Side-chain swaps in a minibinder against a RelE/StbE family toxin

The surface covered by the binder was a largely helical face near the N-terminus of the target, a type II toxin-antitoxin system mRNA interferase toxin of the RelE/StbE family from Gammaproteobacteria. Hydrophobic side chains lay among acidic ones on this face, with a strand at one edge. All structures and all gains or losses in binding described here came from computation, and none was checked by experiment.

Target sequence: MRVRWLALALRDLEGITDYIAQDSPGAALRMADRIELCVQGLERHPEQGRAGRVSSTRELVVTSTPYLVVYRLNTQSVDILRVLHGAQQWPPGGS

Starting binder, 86 residues: LGNYTPAQRRRLKELIEENMRRLAPDTPEEEIERRSAALSEDPPATREALSEKLERLFPAEEPGGVMRFLQFYYAFLEGDKQLRAE

A model of the two together, with the target as the first chain:
């Protein structure tokens, strides 16, 4: 299956890396690489994440990080929907 | 960002290249040189313009595109900061 980064997930990743880059651009890129490698693992093992809090989604914990990837399986692709800090509220507006 | 003289654009190219060699040492030298030239010849004036240009150069659907985008993004921003400190 092909991995596709949707626009909101790219924005999420940019926000994460911008936050870390305040201290070190190198550390930001190392974190981004870790996240990307986890996401690329979904190409071969698309069902490795857990059933997501939002219907029809799955969630993959990025190992050794506080980050969570929210994704969806389609017939031809794995769509990366969001990249969230584990403390962030998800889904939005859900109480 | 923005408002670079021709001399500053030449220096910016060198700084982006140096930053890429440090931040992403596995990048082929030819790609470093080619992309640094593209970024310095018509340099973006805002972070949004930088992001838009890099999204075109490194589409997210291409293998490695997300990482190349981020690598050049920070290489450019660090280059601008370094140039202004000189």
């Amino acid at each position: 299956m092909r991995v596709r980064w949707l626009a909101l997930a790219l924005r999420d990743l940019e926000g994460i890396t911008d936050y870390i880059a305040q201290d070190s651009p190198g550390a930001a890129l190392r974190m981004a690489d870790r996240i990307e490698l986890c996401v690329q693992g979904l190409e071969r093992h698309p069902e490795q994440g857990r059933a997501g809090r939002v219907s029809s989604t799955r969630e993959l914990v990025v190992t050794s990080t506080p980050y969570l990837v929210v994704y969806r399986l389609n017939t031809q692709s794995v769509d990366i929907l969001r990249v969230l800090h584990g403390a962030q509220q998800w889904p939005p507006g859900g109480s | 960002l923005g408002n670079y003289t021709p001399a500053q654009r030449r220096r910016l190219k060198e700084l982006i290249e140096e930053n890429m060699r440090r931040l992403a040492p596995d990048t082929p030298e030819e790609e470093i040189e080619r992309r640094s030239a593209a970024l310095s010849e018509d340099p973006p004036a805002t972070r949004e313009a930088l992001s838009e240009k890099l999204e075109r150069l490194f589409p997210a659907e291409e293998p490695g595109g997300v990482m190349r985008f981020l690598q050049f993004y920070y290489a450019f921003l660090e280059g601008d900061k370094q140039l202004r400190a000189e």

In the starting model, most contacts came from the binder's fourth helix. Its V66 lay against target W5 and L10, M67 against A32, D33 and E36, F69 against E14, L70 against L13, Q71 against L29 and E78 against P25, while Y74 sat among target T17, D18, A21 and L29. Outside that helix, binder L23 touched target P25 and L29, binder A60 touched target L10, and binder E55 lay near target E14. Each variant carried one or two swaps in the binder and was compared with the best design so far.

The swap S36A, in the binder's second helix, lowered predicted affinity sharply. Neither serine nor alanine kept a steady contact with the target, so the interface did not explain the result. The serine hydroxyl may have helped to hold the binder's own structure, but that was only a conjecture.

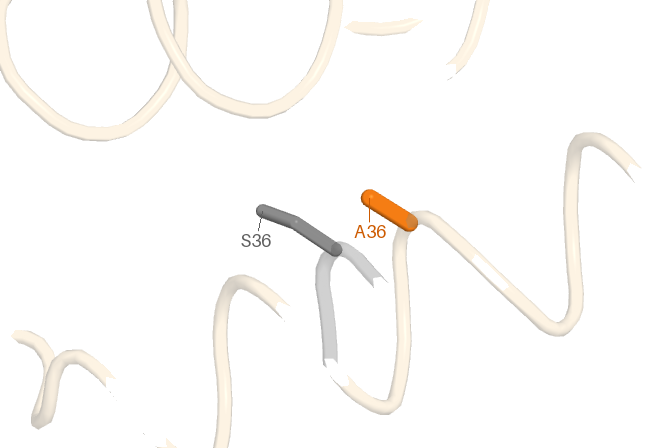
Binder swap S36A, with no target residue near enough to be drawn; in the close-ups, the old side chain is gray, the new one orange and target residues blue. Throughout, dashed lines are the polar contacts of just the one model drawn; a bond that most other predictions lack is treated as absent in the text.

E55D in the third helix, together with Y73P in the fourth, was predicted to be highly damaging. Binder E55 had been near the like charge of target E14, and Y73 had only grazed target D18. The variant could not be placed reliably on the target, so its new contacts were unknown. Aspartate kept the negative charge, and proline, which lacks a backbone amide hydrogen, could have disrupted the main binding helix. The two effects could not be separated.

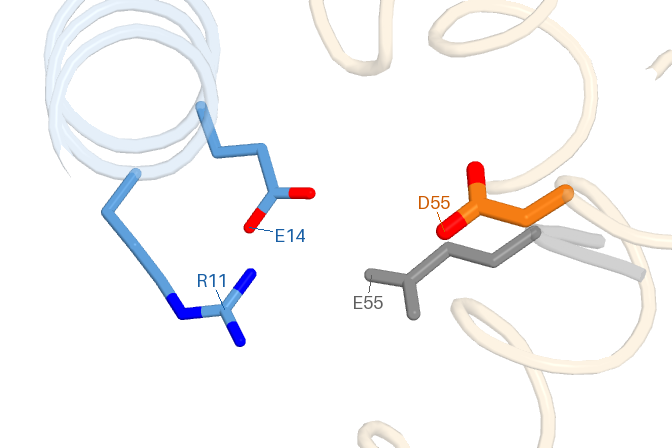
Binder swap E55D near target R11 and E14, with the variant laid onto the earlier design's pose.

With Y73W alone, predicted affinity again fell steeply. The tyrosine had made only marginal contact with target D18, yet tryptophan in its place left no dependable model of the complex. A larger ring may have been hard to accommodate beside this acidic part of the target, although no contact was available to confirm it.

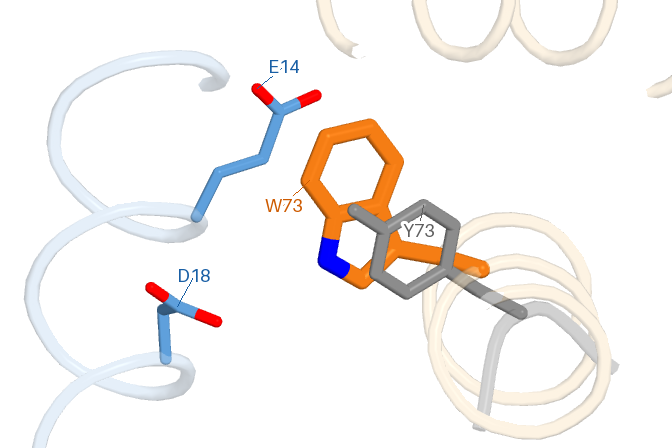
Binder swap Y73W beside target E14 and D18.

L23P, in the first helix, caused a large drop in predicted affinity. The binder's leucine had rested on target P25 and L29, and the proline variant had no trustworthy bound position. Proline would be expected both to shorten the hydrophobic reach of this position and to strain the helix carrying it.

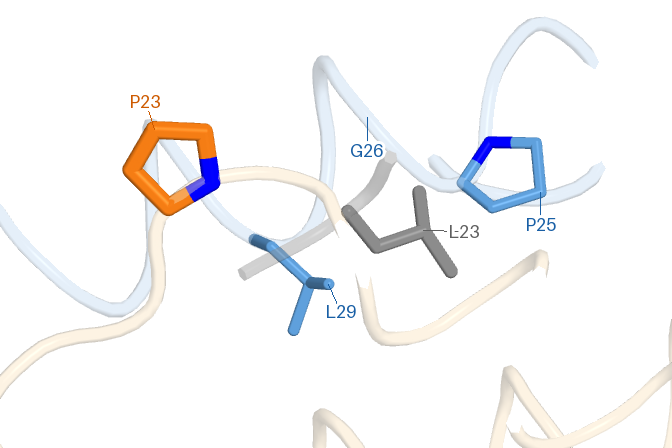
Binder swap L23P near target P25, G26 and L29, with the variant laid onto the earlier design's pose.

M67R was predicted to be tolerated, with about the same affinity as the starting design. The binder's methionine had lain along target A32, D33 and E36, whereas arginine formed a salt bridge with D33. The new charge pair apparently made up for the lost packing and no more, perhaps because exposed charges already interact well with water. The swap was not kept.

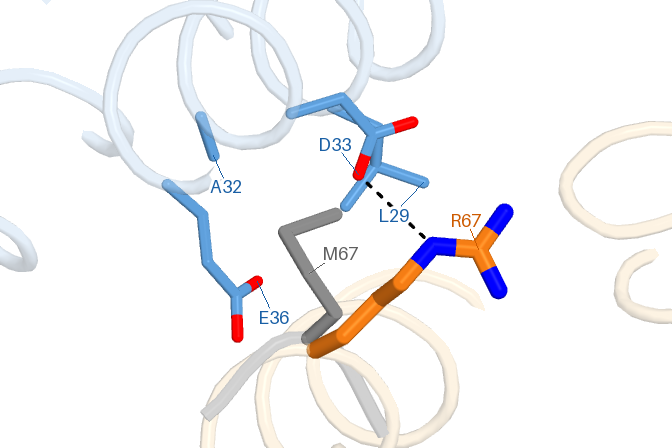
Binder swap M67R among target L29, A32, D33 and E36.

Predicted affinity fell when A60I, in the loop before the fourth helix, was combined with M67T. Isoleucine touched target L10 as alanine had. Threonine made a hydrogen bond to target E36 but gave up the methionine's packing, and binder V66 lost its contact with target L10. The shorter side chain at 67 may have covered too little surface, or the bulkier one at 60 may have displaced V66.

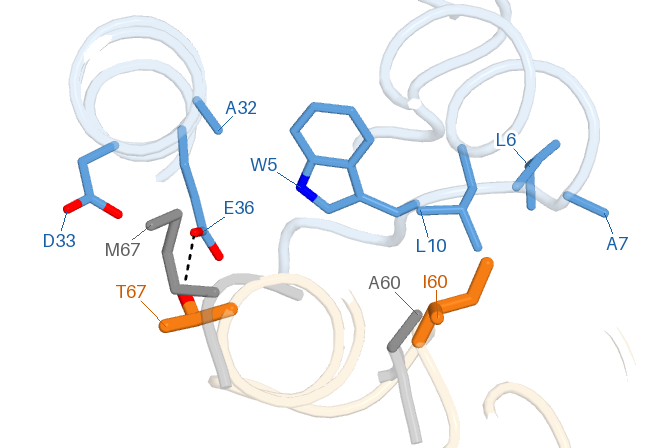
Binder swaps A60I and M67T, shown with target W5, L10, A32, D33 and E36.

The pair L1M and E55A was predicted to be advantageous. Binder position 1 had no lasting contact with the target as either leucine or methionine. At position 55, alanine made no steady contact either, but it removed a negative charge from the vicinity of target E14. Relief of that repulsion was the more plausible explanation, though neither swap was tested alone. Both were carried forward in the new best design so far.

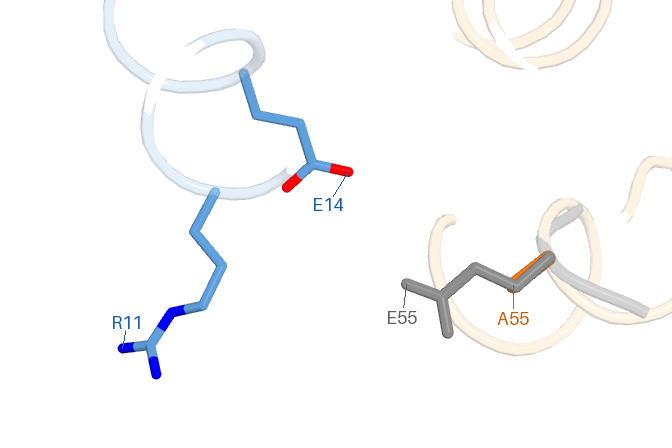
Binder swap E55A near target R11 and E14.

S51E with L70R reduced predicted affinity greatly. Binder S51, in the third helix, had just brushed target E14, and glutamate brought a like charge close to it. Binder L70 had packed against target L13; arginine instead lay against target T17, hydrogen-bonded to it and formed a salt bridge with D18. These polar gains were evidently not enough to offset the renewed repulsion, the lost hydrophobic contact, or both.

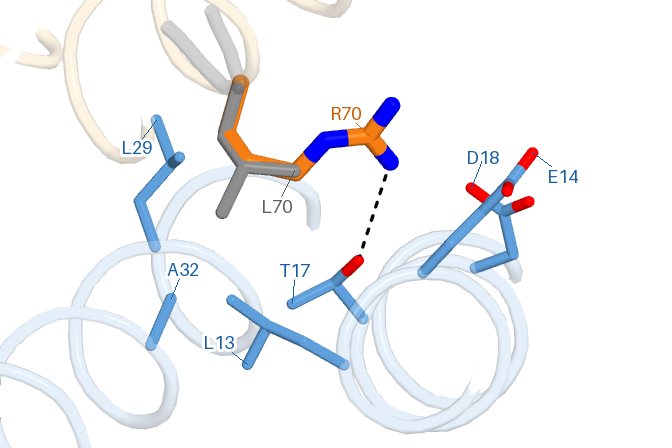
Binder swap L70R, shown with target L13, E14, T17 and D18.

F69Y, in the fourth helix, raised predicted affinity. The binder's phenylalanine had leaned on target E14, and tyrosine formed a hydrogen bond to that residue. Because this was a single swap that added only a hydroxyl group, the gain was reasonably attributed to giving the carboxylate a donor while retaining the ring. Y69 became part of the best design so far.

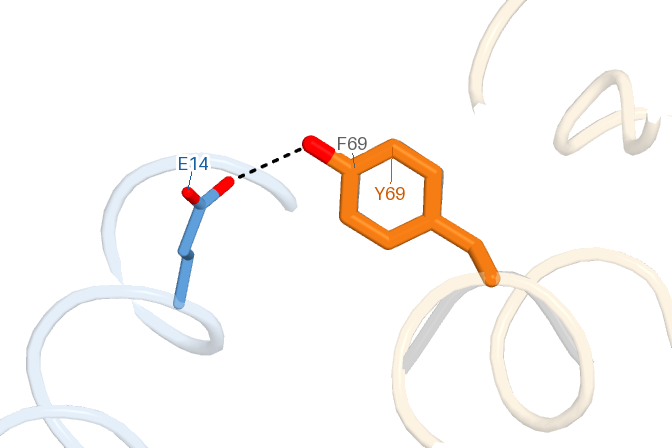
Binder swap F69Y next to target E14.

Combining L23I with V66W was predicted to be severely damaging. Binder L23 had covered target P25 and L29, and V66 had fitted against target W5 and L10, but the variant yielded no reliable complex. Tryptophan may have been too large for the space that valine occupied, and isoleucine, which branches closer to the backbone than leucine, may have fitted poorly at 23. Either could have been responsible.

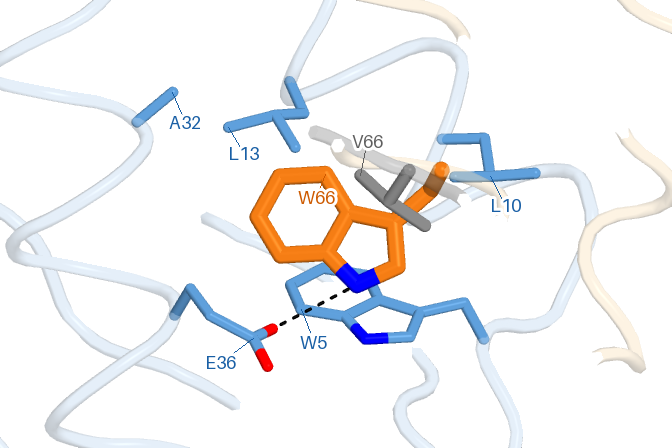
Binder swap V66W, shown with target W5, L10, L13, A32 and E36.

A large fall in predicted affinity followed V66I with E78K. Isoleucine kept the valine's contacts with target W5 and L10 and also reached E36, while binder M67 exchanged its contact with target E36 for one with L29. Toward the far end of the helix, binder E78 had rested on target P25, and lysine made no steady contact. That loss, or the charge reversal, was a possible cause, but the variant did not isolate it.

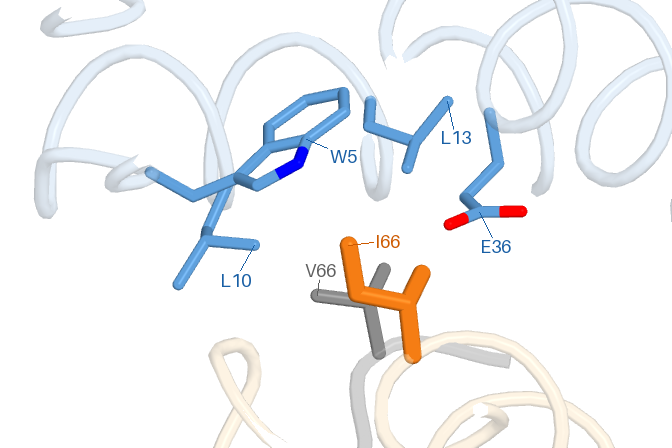
Binder swap V66I among target W5, L10, L13 and E36.

When L23I was paired with M67W, predicted affinity was much lower. The earlier contacts, binder L23 with target P25 and L29 and binder M67 with target A32, D33 and E36, could not be followed because the variant's placement was uncertain. Both variants containing L23I had now behaved this way, which cast suspicion on that swap. Each had also introduced a bulky tryptophan, however, so the cause remained open.

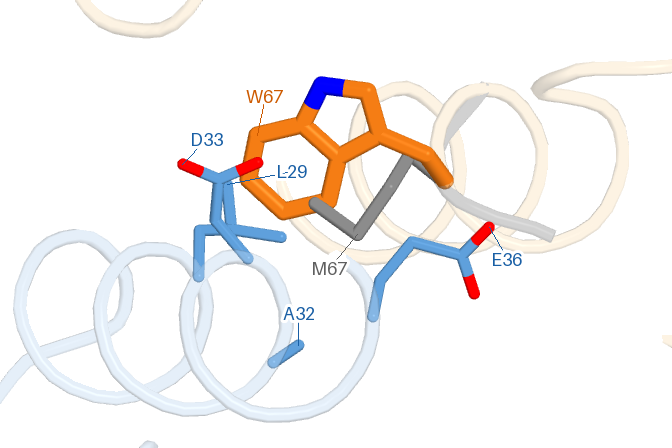
Binder swap M67W near target L29, A32, D33 and E36, with the variant laid onto the earlier design's pose.

L70F together with E78S was predicted to do substantial damage. Phenylalanine retained the contact with target L13 and spread onto E14 and T17, whereas serine hardly reached target P25. Elsewhere, binder A60 gained contact with target W5, binder V66 with target E36, and binder M67 traded target E36 for L29. Broader contact therefore did not imply a better prediction. The ring may have forced its neighbours to adjust, or the weakened contact at P25 may have outweighed the additions.

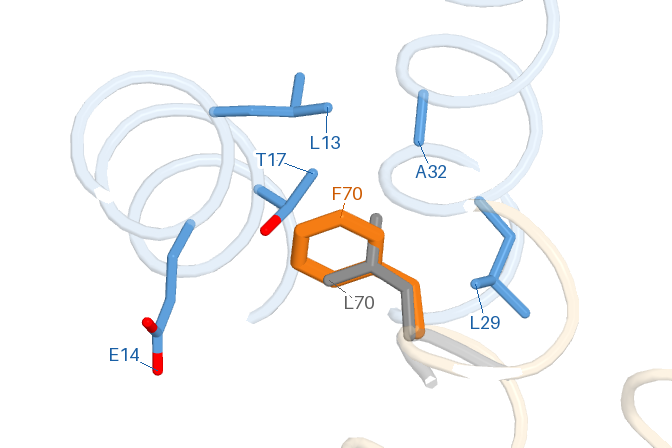
Binder swap L70F, shown with target L13, E14, T17, L29 and A32.

For L23F with L70R, predicted affinity dropped by a wide margin. Phenylalanine at binder position 23 still touched target L29 but no longer P25. Arginine again left target L13, this time lying against E14 and T17 and hydrogen-bonding to T17, and the hydrogen bond from binder Y69 to target E14 disappeared. Both variants with R70 had lost the L13 contact, consistent with a need for a hydrophobic residue there, although each included a second swap.

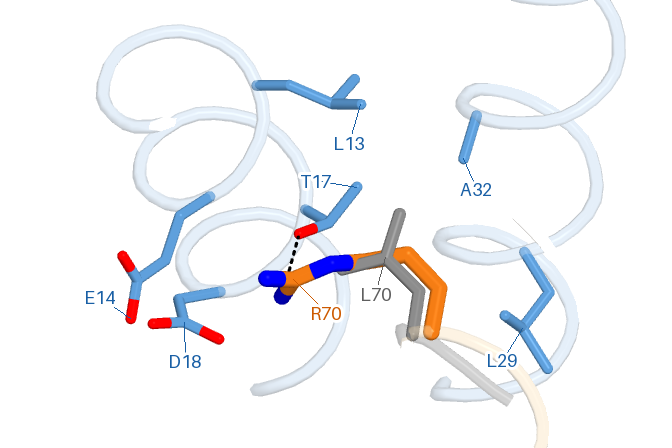
Binder swap L70R, from the variant that also carried L23F, shown with target L13, E14, T17 and D18.

L23K on its own was predicted to be strongly damaging. With lysine replacing the leucine that had lain on target P25 and L29, no bound arrangement could be assigned with confidence. A charged group would be poorly suited to those nonpolar side chains. Lysine is readily accepted in helices, so this result suggested that the position depended on the leucine side chain itself as well as on an intact backbone.

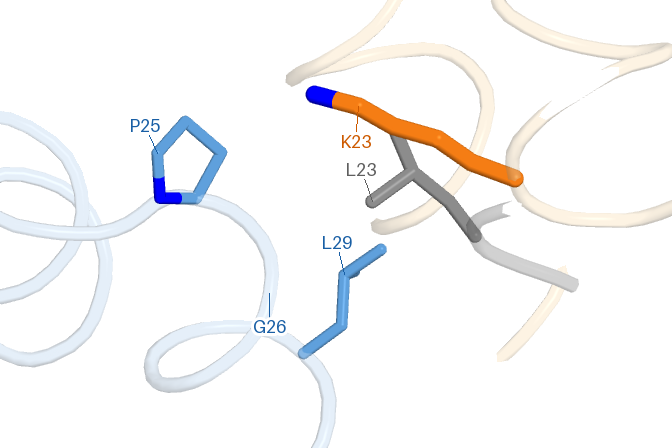
Binder swap L23K near target P25, G26 and L29.

Predicted affinity rose with V66I and Y73K. Isoleucine packed against target W5 and L10 just as valine had. Binder Y73 had only skimmed target E14 and D18, whereas lysine formed salt bridges with both. A flexible, positively charged side chain suited these acids, which lay one helical turn apart, and probably supplied the gain, although a contribution from isoleucine could not be excluded. The result also pointed toward E78K as the likelier cause of the earlier fall with V66I. I66 and K73 were both retained in the best design so far.

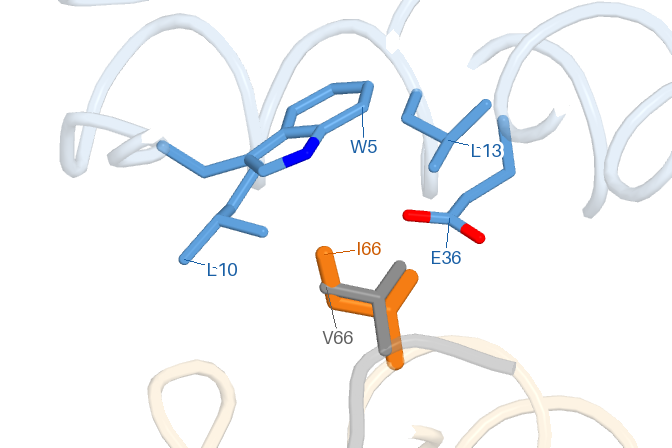
Binder swap V66I, from the variant that also carried Y73K, shown with target W5, L10, L13 and E36.

Y74L left predicted affinity essentially unchanged. The binder's tyrosine had hydrogen-bonded to target T17 and D18, including their backbone, and had packed against T17, A21 and L29. Leucine lost the hydrogen bonds but kept that packing and added target P25, while binder L70 gained contact with target E14 and T17. The hydrogen bonds thus appeared replaceable by additional packing. With no predicted gain, Y74 stayed in place.

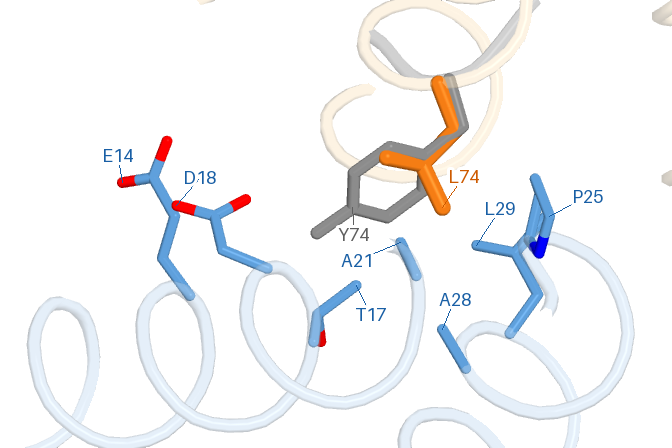
Binder swap Y74L among target T17, D18, A21, P25 and L29.

L70Q combined with Y74P brought a steep decline in predicted affinity. Glutamine kept contact with target L13, reached A32 and hydrogen-bonded to T17, but proline made only faint contact with target L29 and lost the tyrosine's other interactions. The binder shifted on the target, and its M67 came away from target A32 and D33. Since leucine had been tolerated at 74, lost packing or a distorted helix seemed a better explanation than lost hydrogen bonds, though glutamine may also have contributed.

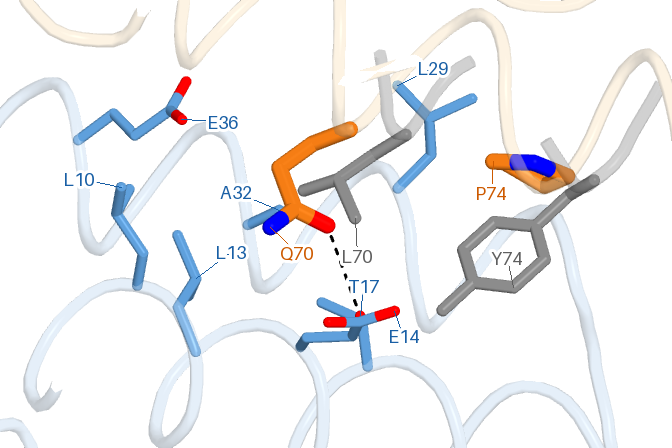
Binder swaps L70Q and Y74P, shown with target L13, E14, T17, L29 and A32.

The best design overall carried L1M, E55A, V66I, F69Y and Y73K. Its predicted affinity was far higher than that of the starting design, and its interface was modelled with confidence.

Final binder: MGNYTPAQRRRLKELIEENMRRLAPDTPEEEIERRSAALSEDPPATREALSEKLARLFPAEEPGGIMRYLQFKYAFLEGDKQLRAE

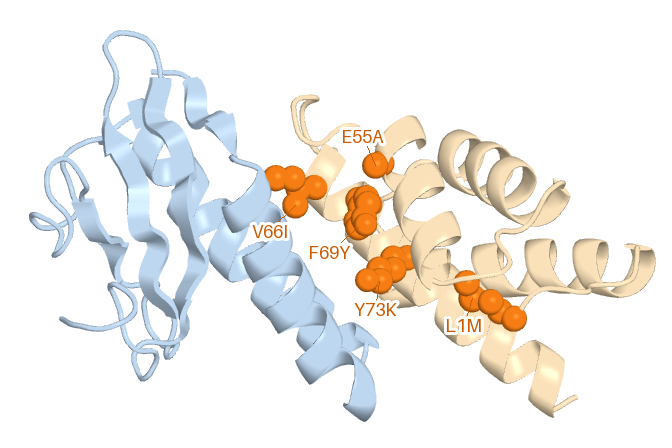
The whole final complex, with the target in pale blue, the binder in pale orange and the side chains that differ from the start as orange spheres.

Taken together, the predictions favored a binder that laid an intact helix, with moderately sized hydrophobic side chains, along this face of the toxin. These were isoleucine or valine at binder position 66 against target W5 and L10, leucine at 70 against target L13, and tyrosine or leucine at 74 against target T17, A21 and L29. Position 67 accepted methionine or arginine beside target D33. Binder L23 on target P25 and L29 was best left alone, as was E78 on target P25, although the evidence for L70 and E78 came only from paired swaps. Binder A60 and Q71 completed the interface at target L10 and L29.

Around target E14 and D18, the predictions favored a hydrogen-bonding tyrosine at binder position 69, a lysine at 73, and no acidic side chain at 51 or 55. They disfavored variants with proline in the contacting helices, larger aromatic rings at 23, 66, 67, 70 or 73, or charged replacements for the leucines at 23 and 70. They also favored keeping binder S36, even though it made no steady contact with the target.